The target is a SUKH-3 domain containing protein from Streptomycetaceae: MHKTARFTPATETALRTAGWQPGRRDMARAETWADALRAHLSTGGHVHLVFPAAIEAWAEFGGLHITGEGPGRHIAPTPFTVDPVHGLHLARTLGDLGQALDTELCPLGAEQAHPAGPAGALLAIDREGRVYSLDPTGDWFLGADLDQALETLVNGTLPGRLSS

The starting binder is a nanobody, numbered sequentially along its chain: DVQLVESGGGLVQPGGSLRLSCAASGFTISNYFMGWFRQAPGKEREFIGAIDPEGRLAFYAVSVKGRFTISRDNSKNTLYLQMNSLRPEDTAVYYCAAGEDDDIEGGRADYWGQGTLVTVSS

This is the structural model for those sequences.
Amino acid sequence: MHKTARFTPATETALRTAGWQPGRRDMARAETWADALRAHLSTGGHVHLVFPAAIEAWAEFGGLHITGEGPGRHIAPTPFTVDPVHGLHLARTLGDLGQALDTELCPLGAEQAHPAGPAGALLAIDREGRVYSLDPTGDWFLGADLDQALETLVNGTLPGRLSS
Amino acid sequence: DVQLVESGGGLVQPGGSLRLSCAASGFTISNYFMGWFRQAPGKEREFIGAIDPEGRLAFYAVSVKGRFTISRDNSKNTLYLQMNSLRPEDTAVYYCAAGEDDDIEGGRADYWGQGTLVTVSS
């Protein structure tokens, strides 16, 4: 029986190239983002909910812009950024999806081809640590936890479409 | 007096490119989601894409993703739509819209432009 590494080699390489290392944890930045999200009130009165799964994800991976190499497994990998500010204005959208999934959603980051340009899809994490991608074509399931979602994004595997 | 005024429409050959502008007056777009819609004769209005107030996130309909690019310049109070690889099916009146909420994709907007005609034909 051999031990399974936390990440595949391709994913670990992409994470380390972006600045990640085992034990990375920036709670000060995560708490600053939590404060910004909690302080935001949409025009329609919608608010963000912040929970431990989101804070831990931001603390470990926050601020990274992660790029997969090559053509991907099934689709070309899209670079992504772990930065919840991309979802700041989407409290209503996240609330609606959370109700449909019987959970709560918080911004995680965005699929972003260029760090200076607009992102093309929002990444969100739920209270149980499940990760999703949202765009006008649909809502997509990326993984049952953040590690699986990172593998999906970096390796370009097909995400599961959500029916609702 | 609040206005959104689209410009840049015209006749273009299939495979061509066109850039639309939407100039806002009477309000500042910096706090608004901005969106593009189109309506072909006899069809329902179709969402094309939208961009959030700071330009951090842009969404696109499947029919245009990869061919169209939305951008905004808040300092010029202007929204843009770059259309590449145009097809006859893209023929429509194109409208810009401004909404204060992230529900603009569903057609809920505070302000709408008058539209600019884009015709894609040989």
């Amino acid at each position: 029986m051999h031990k399974t590494a936390r990440f595949t080699p391709a994913t670990e390489t992409a994470l380390r190239t972006a600045g990640w290392q085992p034990g990375r944890r920036d709670m000060a930045r995560a708490e600053t983002w939590a404060d910004a999200l909690r302080a935001h009130l949409s025009t329609g009165g919608h608010v963000h909910l912040v929970f431990p799964a989101a804070i831990e994800a931001w603390a470990e991976f926050g601020g990274l812009h992660i790029t997969g190499e090559g053509p991907g497994r099934h689709i070309a990998p899209t670079p992504f950024t772990v930065d919840p500010v991309h979802g700041l204005h989407l409290a209503r959208t996240l609330g609606d999806l959370g109700q449909a999934l019987d959970t709560e959603l918080c911004p995680l980051g965005a699929e972003q081809a260029h760090p200076a340009g607009p992102a093309g899809a929002l990444l969100a994490i739920d209270r149980e640590g499940r990760v999703y991608s949202l765009d006008p074509t649909g809502d997509w399931f990326l993984g049952a936890d953040l590690d699986q979602a990172l593998e999906t994004l970096v390796n370009g595997t097909l995400p599961g479409r959500l029916s609702s | 007096d609040v206005q959104l005024v689209e410009s840049g429409g015209g006749l273009v050959q299939p495979g061509g490119s066109l850039r639309l502008s939407c100039a806002a007056s009477g309000f500042t777009i910096s706090n608004y989601f901005m969106g593009w819609f189109r309506q072909a004769p006899g069809k329902e209005r179709e969402f094309i894409g939208a961009i959030d107030p700071e330009g951090r996130l842009a969404f696109y309909a499947v029919s245009v993703k990869g061919r169209f690019t939305i951008s905004r310049d808040n300092s010029k109070n202007t929204l843009y739509l770059q259309m590449n690889s145009l097809r006859p099916e893209d023929t429509a009146v194109y409208y810009c819209a401004a909404g204060e909420d992230d529900d603009i994709e569903g057609g809920r907007a505070d302000y709408w432009g008058q539209g600019t005609l884009v015709t894609v034909s040989s």

All structures and binding outcomes here are predicted rather than measured.

Problem: Binder R108, in CDR3, has no steady target contact. How does R108→L affect affinity?

Solution: Predicted affinity is about the same, so the starting design remains the baseline. The pose shifts and L108 meets target T43, but binder P53 and E54 leave target H89, perhaps cancelling any gain.

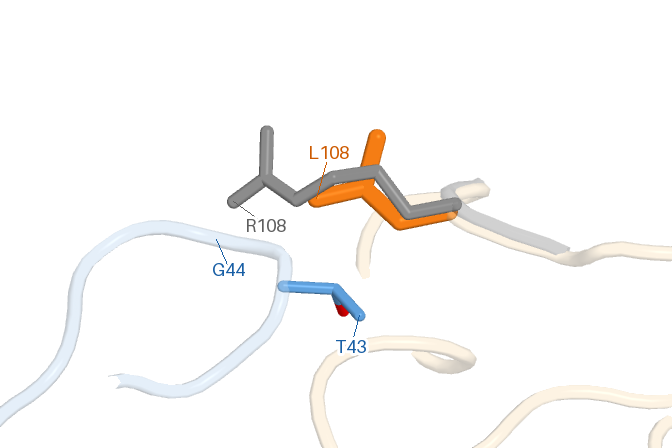
R108→L near target T43 and G44, with the old binder overlaid on the new pose (old side chain gray, new orange, target blue). Throughout, dashed lines are the polar contacts of just the one model drawn; the text goes by what most predictions agree on, which may be fewer bonds.

Problem: In CDR2, P53 touches target H89, R56 touches target V85 and A119, and L57 touches target L90, A119 and A121. Do P53→L, R56→I and L57→I compromise recognition?

Solution: No, predicted recognition improves, and this variant becomes the baseline. In a shifted pose, I57 lies against target L90, A121 and L122, and binder D101 reaches target S42 and T43. Better hydrophobic fit may contribute, though no substitution is isolated.

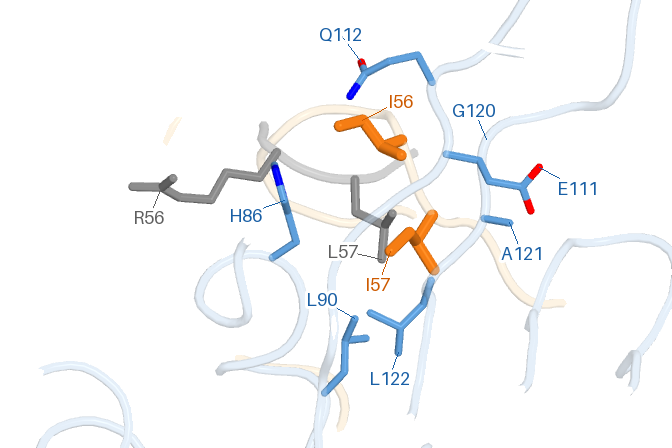
L57→I and R56→I near target H86, L90, A121 and L122.

Problem: Binder I56 grazes the target around H86 and G120, while E105 in CDR3 forms a salt bridge with target R92, near D96. What do I56→R and E105→R mean for binding?

Solution: Predicted binding is reduced, and both are discarded. R56 hydrogen-bonds to the backbone of target H86. R105 engages target T93 and D96 but approaches the positive R92. Binder I57 loses target L90, a possible cost.

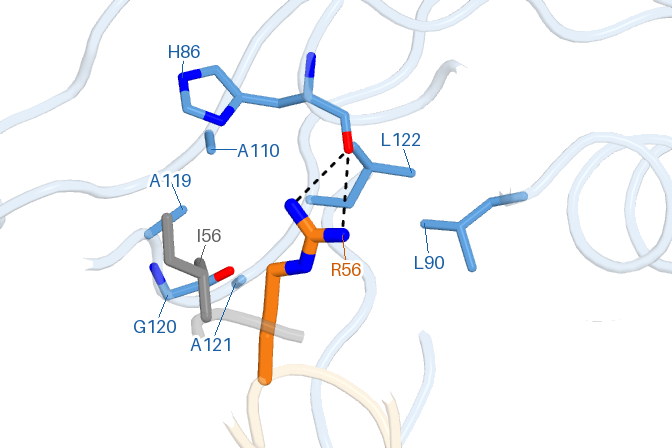
I56→R near target H86, A119 and G120.

Problem: Binder I57 rests on target L90, A121 and L122. Is I57→F, combined with the same I56→R and E105→R, neutral?

Solution: No, it is predicted to be detrimental, and the baseline stays. R56 and R105 hydrogen-bond to target H86 and T93 respectively, while F57 loses target A121. The ring may fit poorly, but its companions also fared worse without it.

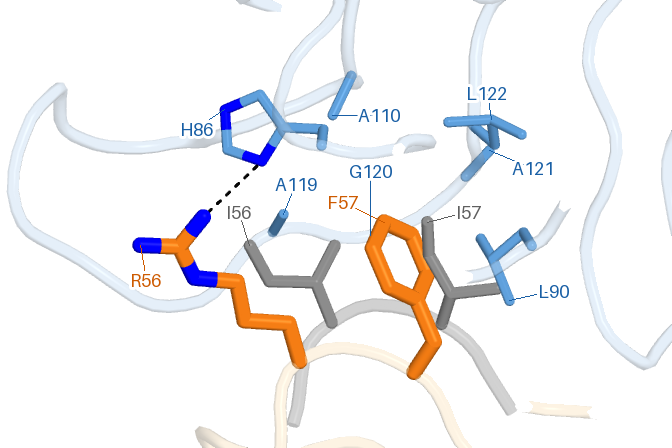
I57→F and I56→R near target H86, L90 and L122.

Problem: F33 in CDR1 contacts target H89 and L90, and binder L53 brushes H89. Binder D102 hydrogen-bonds to target H89, R92 and T93. How do F33→Y, L53→T and D102→L affect affinity?

Solution: Predicted affinity falls sharply, and the variant is dropped. No reliable pose emerges. Leucine cannot accept aspartate's side-chain hydrogen bonds, which is one plausible cause.

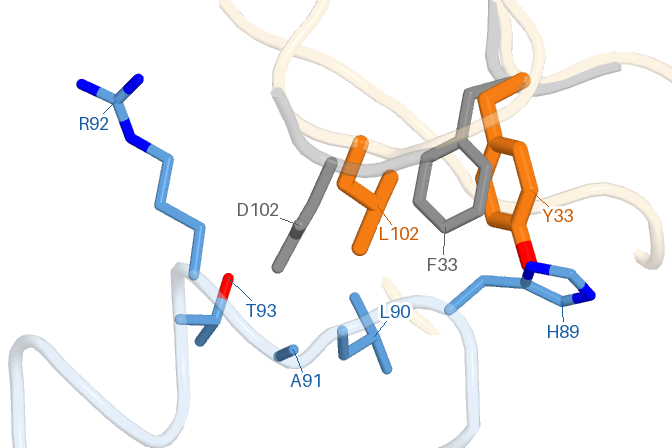
D102→L and F33→Y overlaid on the earlier pose, near target H89, R92 and T93.

Problem: Binder I56 and I57 border target A121. Binder D103 hydrogen-bonds to target S42, G44 and H46 and pairs with R92. Do I56→S, I57→M and D103→W compromise recognition?

Solution: Yes, predicted recognition suffers severely, and none is kept. The binder cannot be placed with confidence. Bulky, uncharged tryptophan probably suits this polar site badly, although the CDR2 substitutions may share the blame.

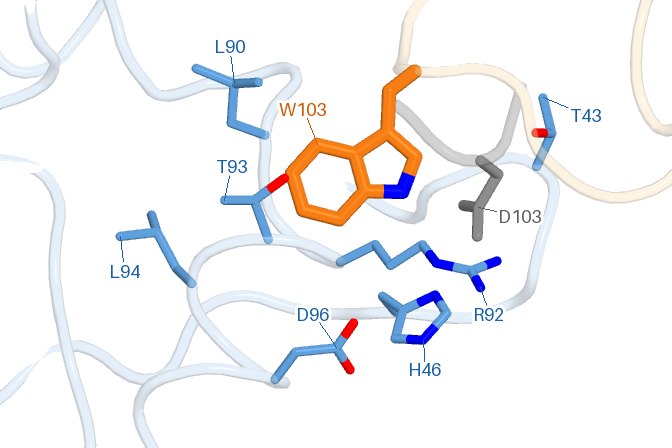
D103→W overlaid on the earlier pose, near target T43, H46 and R92.

Problem: Binder F59 skims target L90, while binder D102 and E105 both engage target R92. What is the binding consequence of F59→S, D102→W and E105→W?

Solution: Modelled binding is greatly reduced, so the baseline holds. The pose shifts, both tryptophans land on target P136, and S59 finds no steady partner. The added bulk apparently cannot replace the acids' polar interactions and binder I57's lost packing.

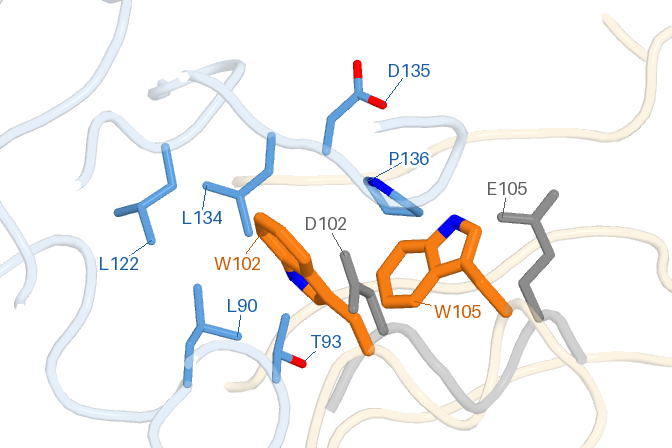
D102→W and E105→W near target L90 and P136, with the old binder overlaid on the new pose.

Problem: In the current baseline, binder R108 lies against target T43 and G44. Is R108→L neutral here?

Solution: No, it is predicted to be beneficial and joins the baseline. L108 keeps target T43, which binder D103 gains and E100 loses. The same substitution made little difference earlier, so its value seems to depend on the surrounding pose.

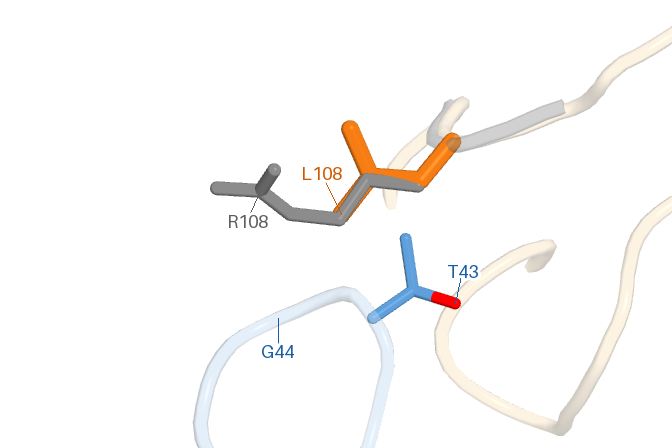
R108→L beside target T43 and G44.

Problem: Binder G55 and A58 lightly touch target A119, and binder G106 grazes target R92. How do G55→Y, A58→Y and G106→E affect affinity?

Solution: Computed affinity decreases, and the variant is set aside. Y58 meets target P136 and E106 pairs with target R92, but binder D101 trades target T43 for H40 and H89. That rearrangement may outweigh the new salt bridge.

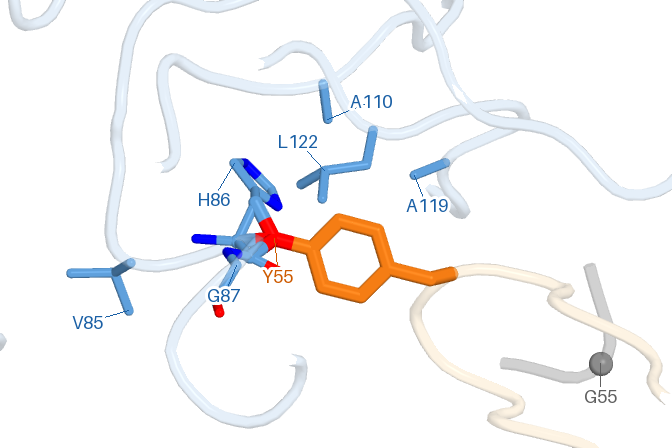
G55→Y near target H86 and A119, with the old binder overlaid on the new pose.

Problem: Binder I57 covers the target's L90 patch, while binder D102 and D103 hydrogen-bond around target R92. Do I57→N, D102→Q and D103→Q compromise recognition?

Solution: Yes, predicted recognition is badly compromised, and the baseline stands. No dependable pose remains. Removing a hydrophobic contact and both negative charges probably weakens the CDR2 and CDR3 footholds at once.

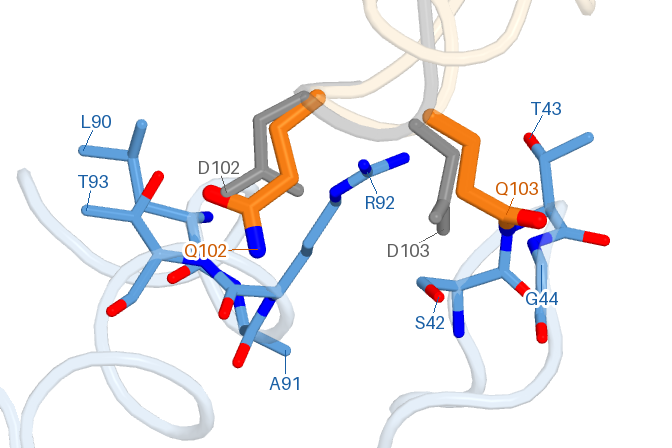
D103→Q and D102→Q overlaid on the earlier pose, near target S42, R92 and T93.

Problem: Binder I57 contacts target L90, A121 and L122, and binder L108 contacts target T43. What do I57→N and L108→F mean for binding?

Solution: Much weaker binding is predicted, and neither is retained. The pose shifts, taking N57 to target P136, while F108 touches target T43 and G44. Asparagine's polarity is the likelier culprit, given the hydrophobic patch it leaves.

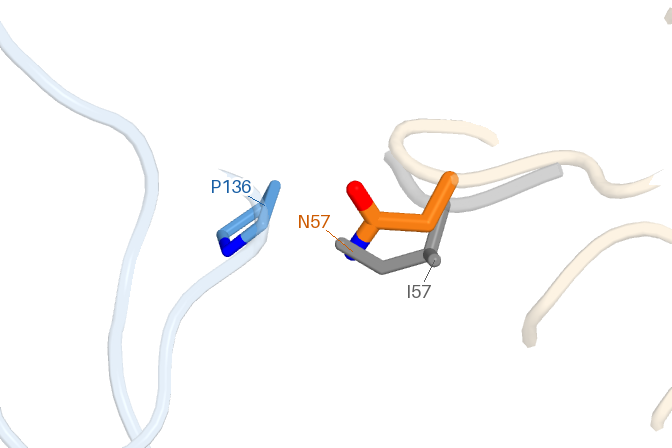
I57→N near target P136, with the old binder overlaid on the new pose.

Problem: Binder G55 brushes target A119, I56 shares a backbone hydrogen bond with target G120, and D103 links target S42, H46 and R92. Are G55→N, I56→V and D103→E neutral together?

Solution: Yes, they are roughly neutral in the prediction, leaving the baseline unchanged. N55 grazes target G120, V56 bonds to the backbone of target A121, and E103 still bonds to target S42 and H46. Similar chemistry seems to preserve the interface.

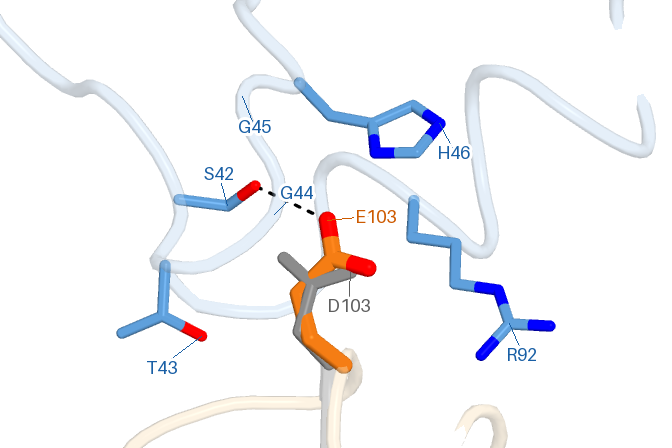
D103→E near target S42, H46 and R92.

Problem: Binder F33 sits against target H89 and L90, and binder E105 against target R92. How do F33→I and E105→R affect affinity?

Solution: Predicted affinity increases, and both enter the baseline. I33 only brushes target H89 and L90, while R105 keeps target R92 and adds a hydrogen bond to T93. That bond may help, but it also appeared in losing variants, so neither substitution earns sole credit.

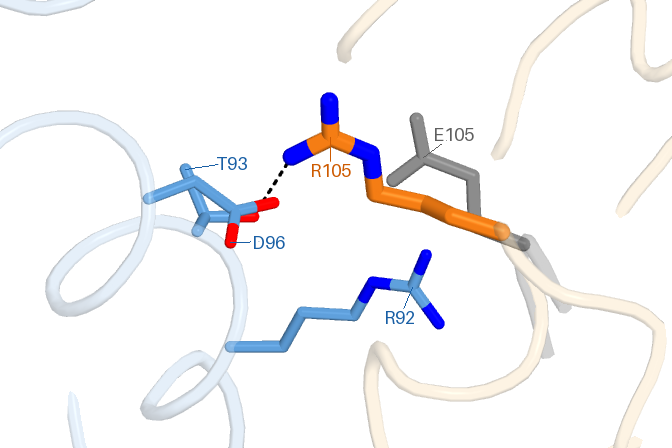
E105→R near target R92, T93 and D96.

Problem: Binder D103 still bonds to target S42, G44 and H46 and pairs with R92. Does D103→E alone compromise recognition?

Solution: No, predicted recognition is essentially unaffected, and the baseline keeps D103. Glutamate preserves the hydrogen bonds and salt bridge, suggesting that the carboxylate matters more than side-chain length.

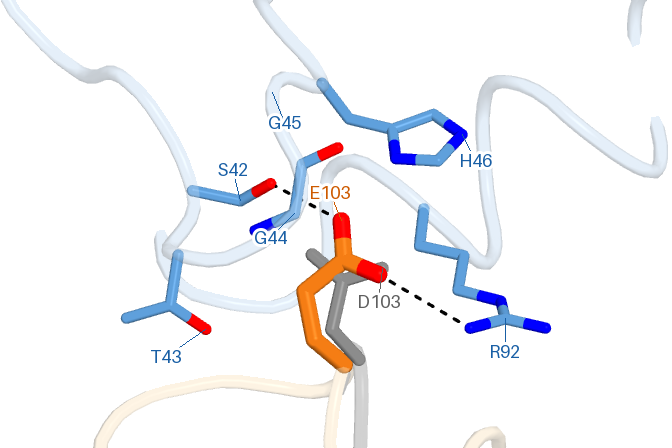
D103→E beside target S42 through H46 and R92.

Problem: Binder L53 contacts target H89, I57 occupies the target's L90 patch, and A58 skims target A119 and P136. What is the binding consequence of L53→I, I57→V and A58→Y?

Solution: Predicted binding drops steeply, and the variant is rejected. I53 loses steady contact, V57 moves to target P136, and Y58 takes up target L90 and T93. Together they appear to pull CDR2 out of register.

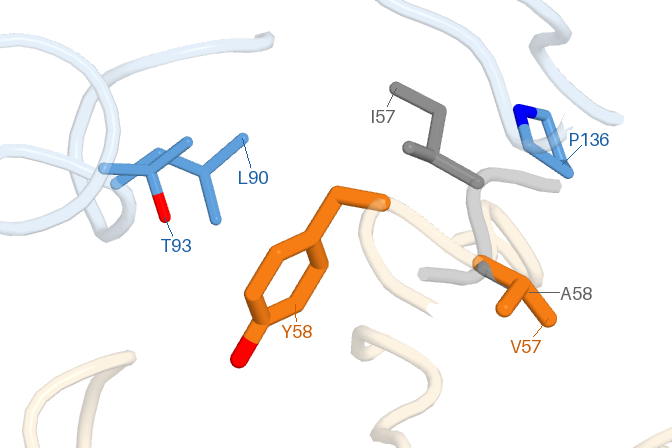
I57→V and A58→Y near target L90, T93 and P136, with the old binder overlaid on the new pose.

Problem: Binder F59 rests on target L90, D103 pairs with target R92, and L108 touches target T43. Are F59→W, D103→G and L108→F neutral together?

Solution: No, they are predicted to be highly detrimental and are dropped. The pose is too uncertain to reveal contacts. Losing the carboxylate is a likely cause, though the larger rings could also interfere.

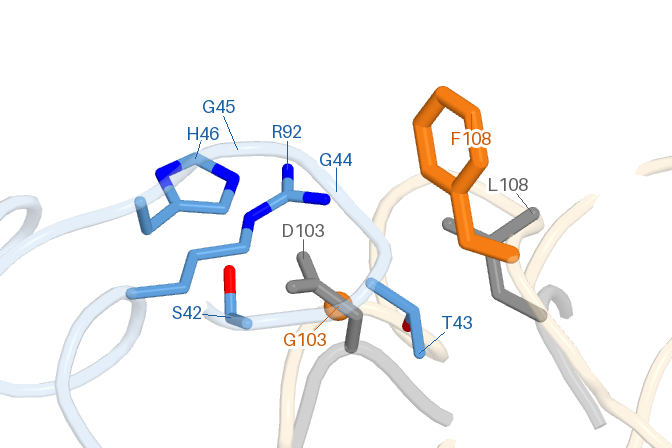
D103→G and L108→F near target T43, H46 and R92.

Problem: Binder G55 makes only glancing contact with target A119. How does G55→R affect affinity?

Solution: Computed affinity decreases greatly, so glycine stays. R55 merely grazes target P118 and A119, and binder I56 loses its backbone bond to target G120. The loop may be distorted, but these small contact changes do not explain so large a loss.

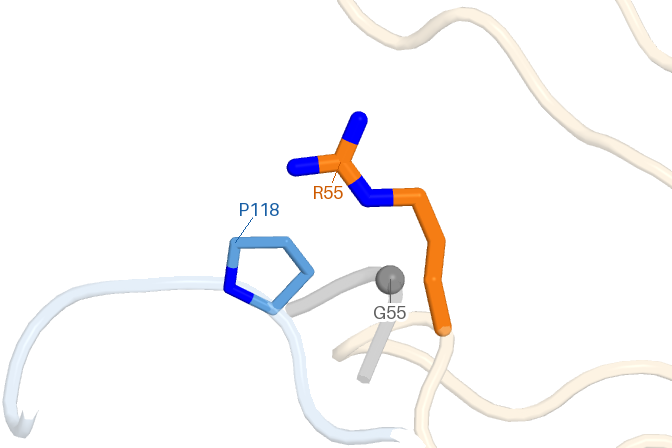
G55→R near target P118.

Problem: Binder I57 nestles against target L90, A121 and L122. Does I57→W compromise recognition?

Solution: Yes, predicted recognition is compromised, and isoleucine stays. W57 keeps those partners and adds target T93 and L134, hydrogen-bonding to the latter's backbone. However, binder F59 loses target L90, suggesting that the large ring crowds its neighbour.

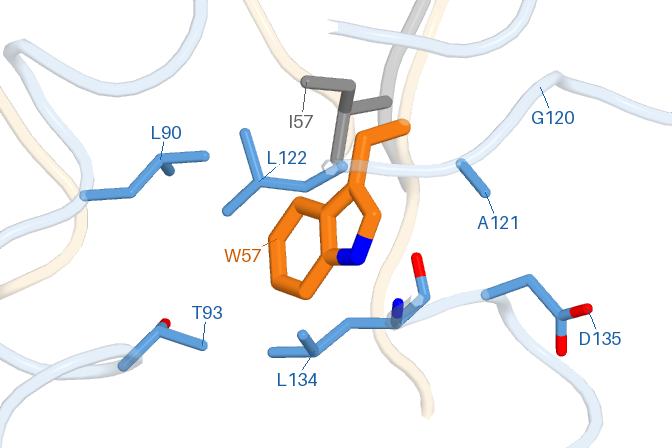
I57→W near target L90, T93, L122 and L134.

The best design carries F33→I, P53→L, R56→I, L57→I, E105→R and R108→L. It is predicted to bind far better than the start, with moderate confidence in the modelled interface.

Final sequence: DVQLVESGGGLVQPGGSLRLSCAASGFTISNYIMGWFRQAPGKEREFIGAIDLEGIIAFYAVSVKGRFTISRDNSKNTLYLQMNSLRPEDTAVYYCAAGEDDDIRGGLADYWGQGTLVTVSS

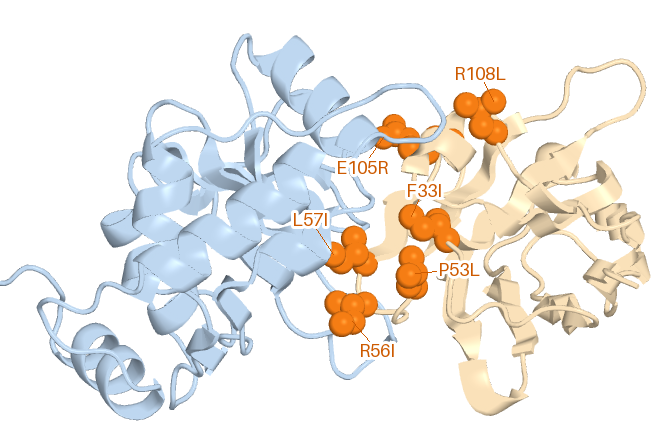
The final complex, with the target pale blue, the binder pale orange and side chains that differ from the start as orange spheres.

The predictions favor a binder with two footholds. One is an acidic stretch of CDR3, where D101 bonds to target T43, D102 to target R92 and T93, and either aspartate or glutamate at 103 links target S42, G44 and H46 with R92. The other is hydrophobic CDR2, with I57 on target L90, A121 and L122, supported by binder L53 and F59. Elsewhere on the binder, leucine is favored at 108 in this pose, and I33 and R105 are favored as a pair.

The predictions argue against arginine at binder position 55 and tryptophan at 57. Variants that make 57 polar or remove the acid at 102 or 103 also fare very poorly, although those changes always come with other substitutions.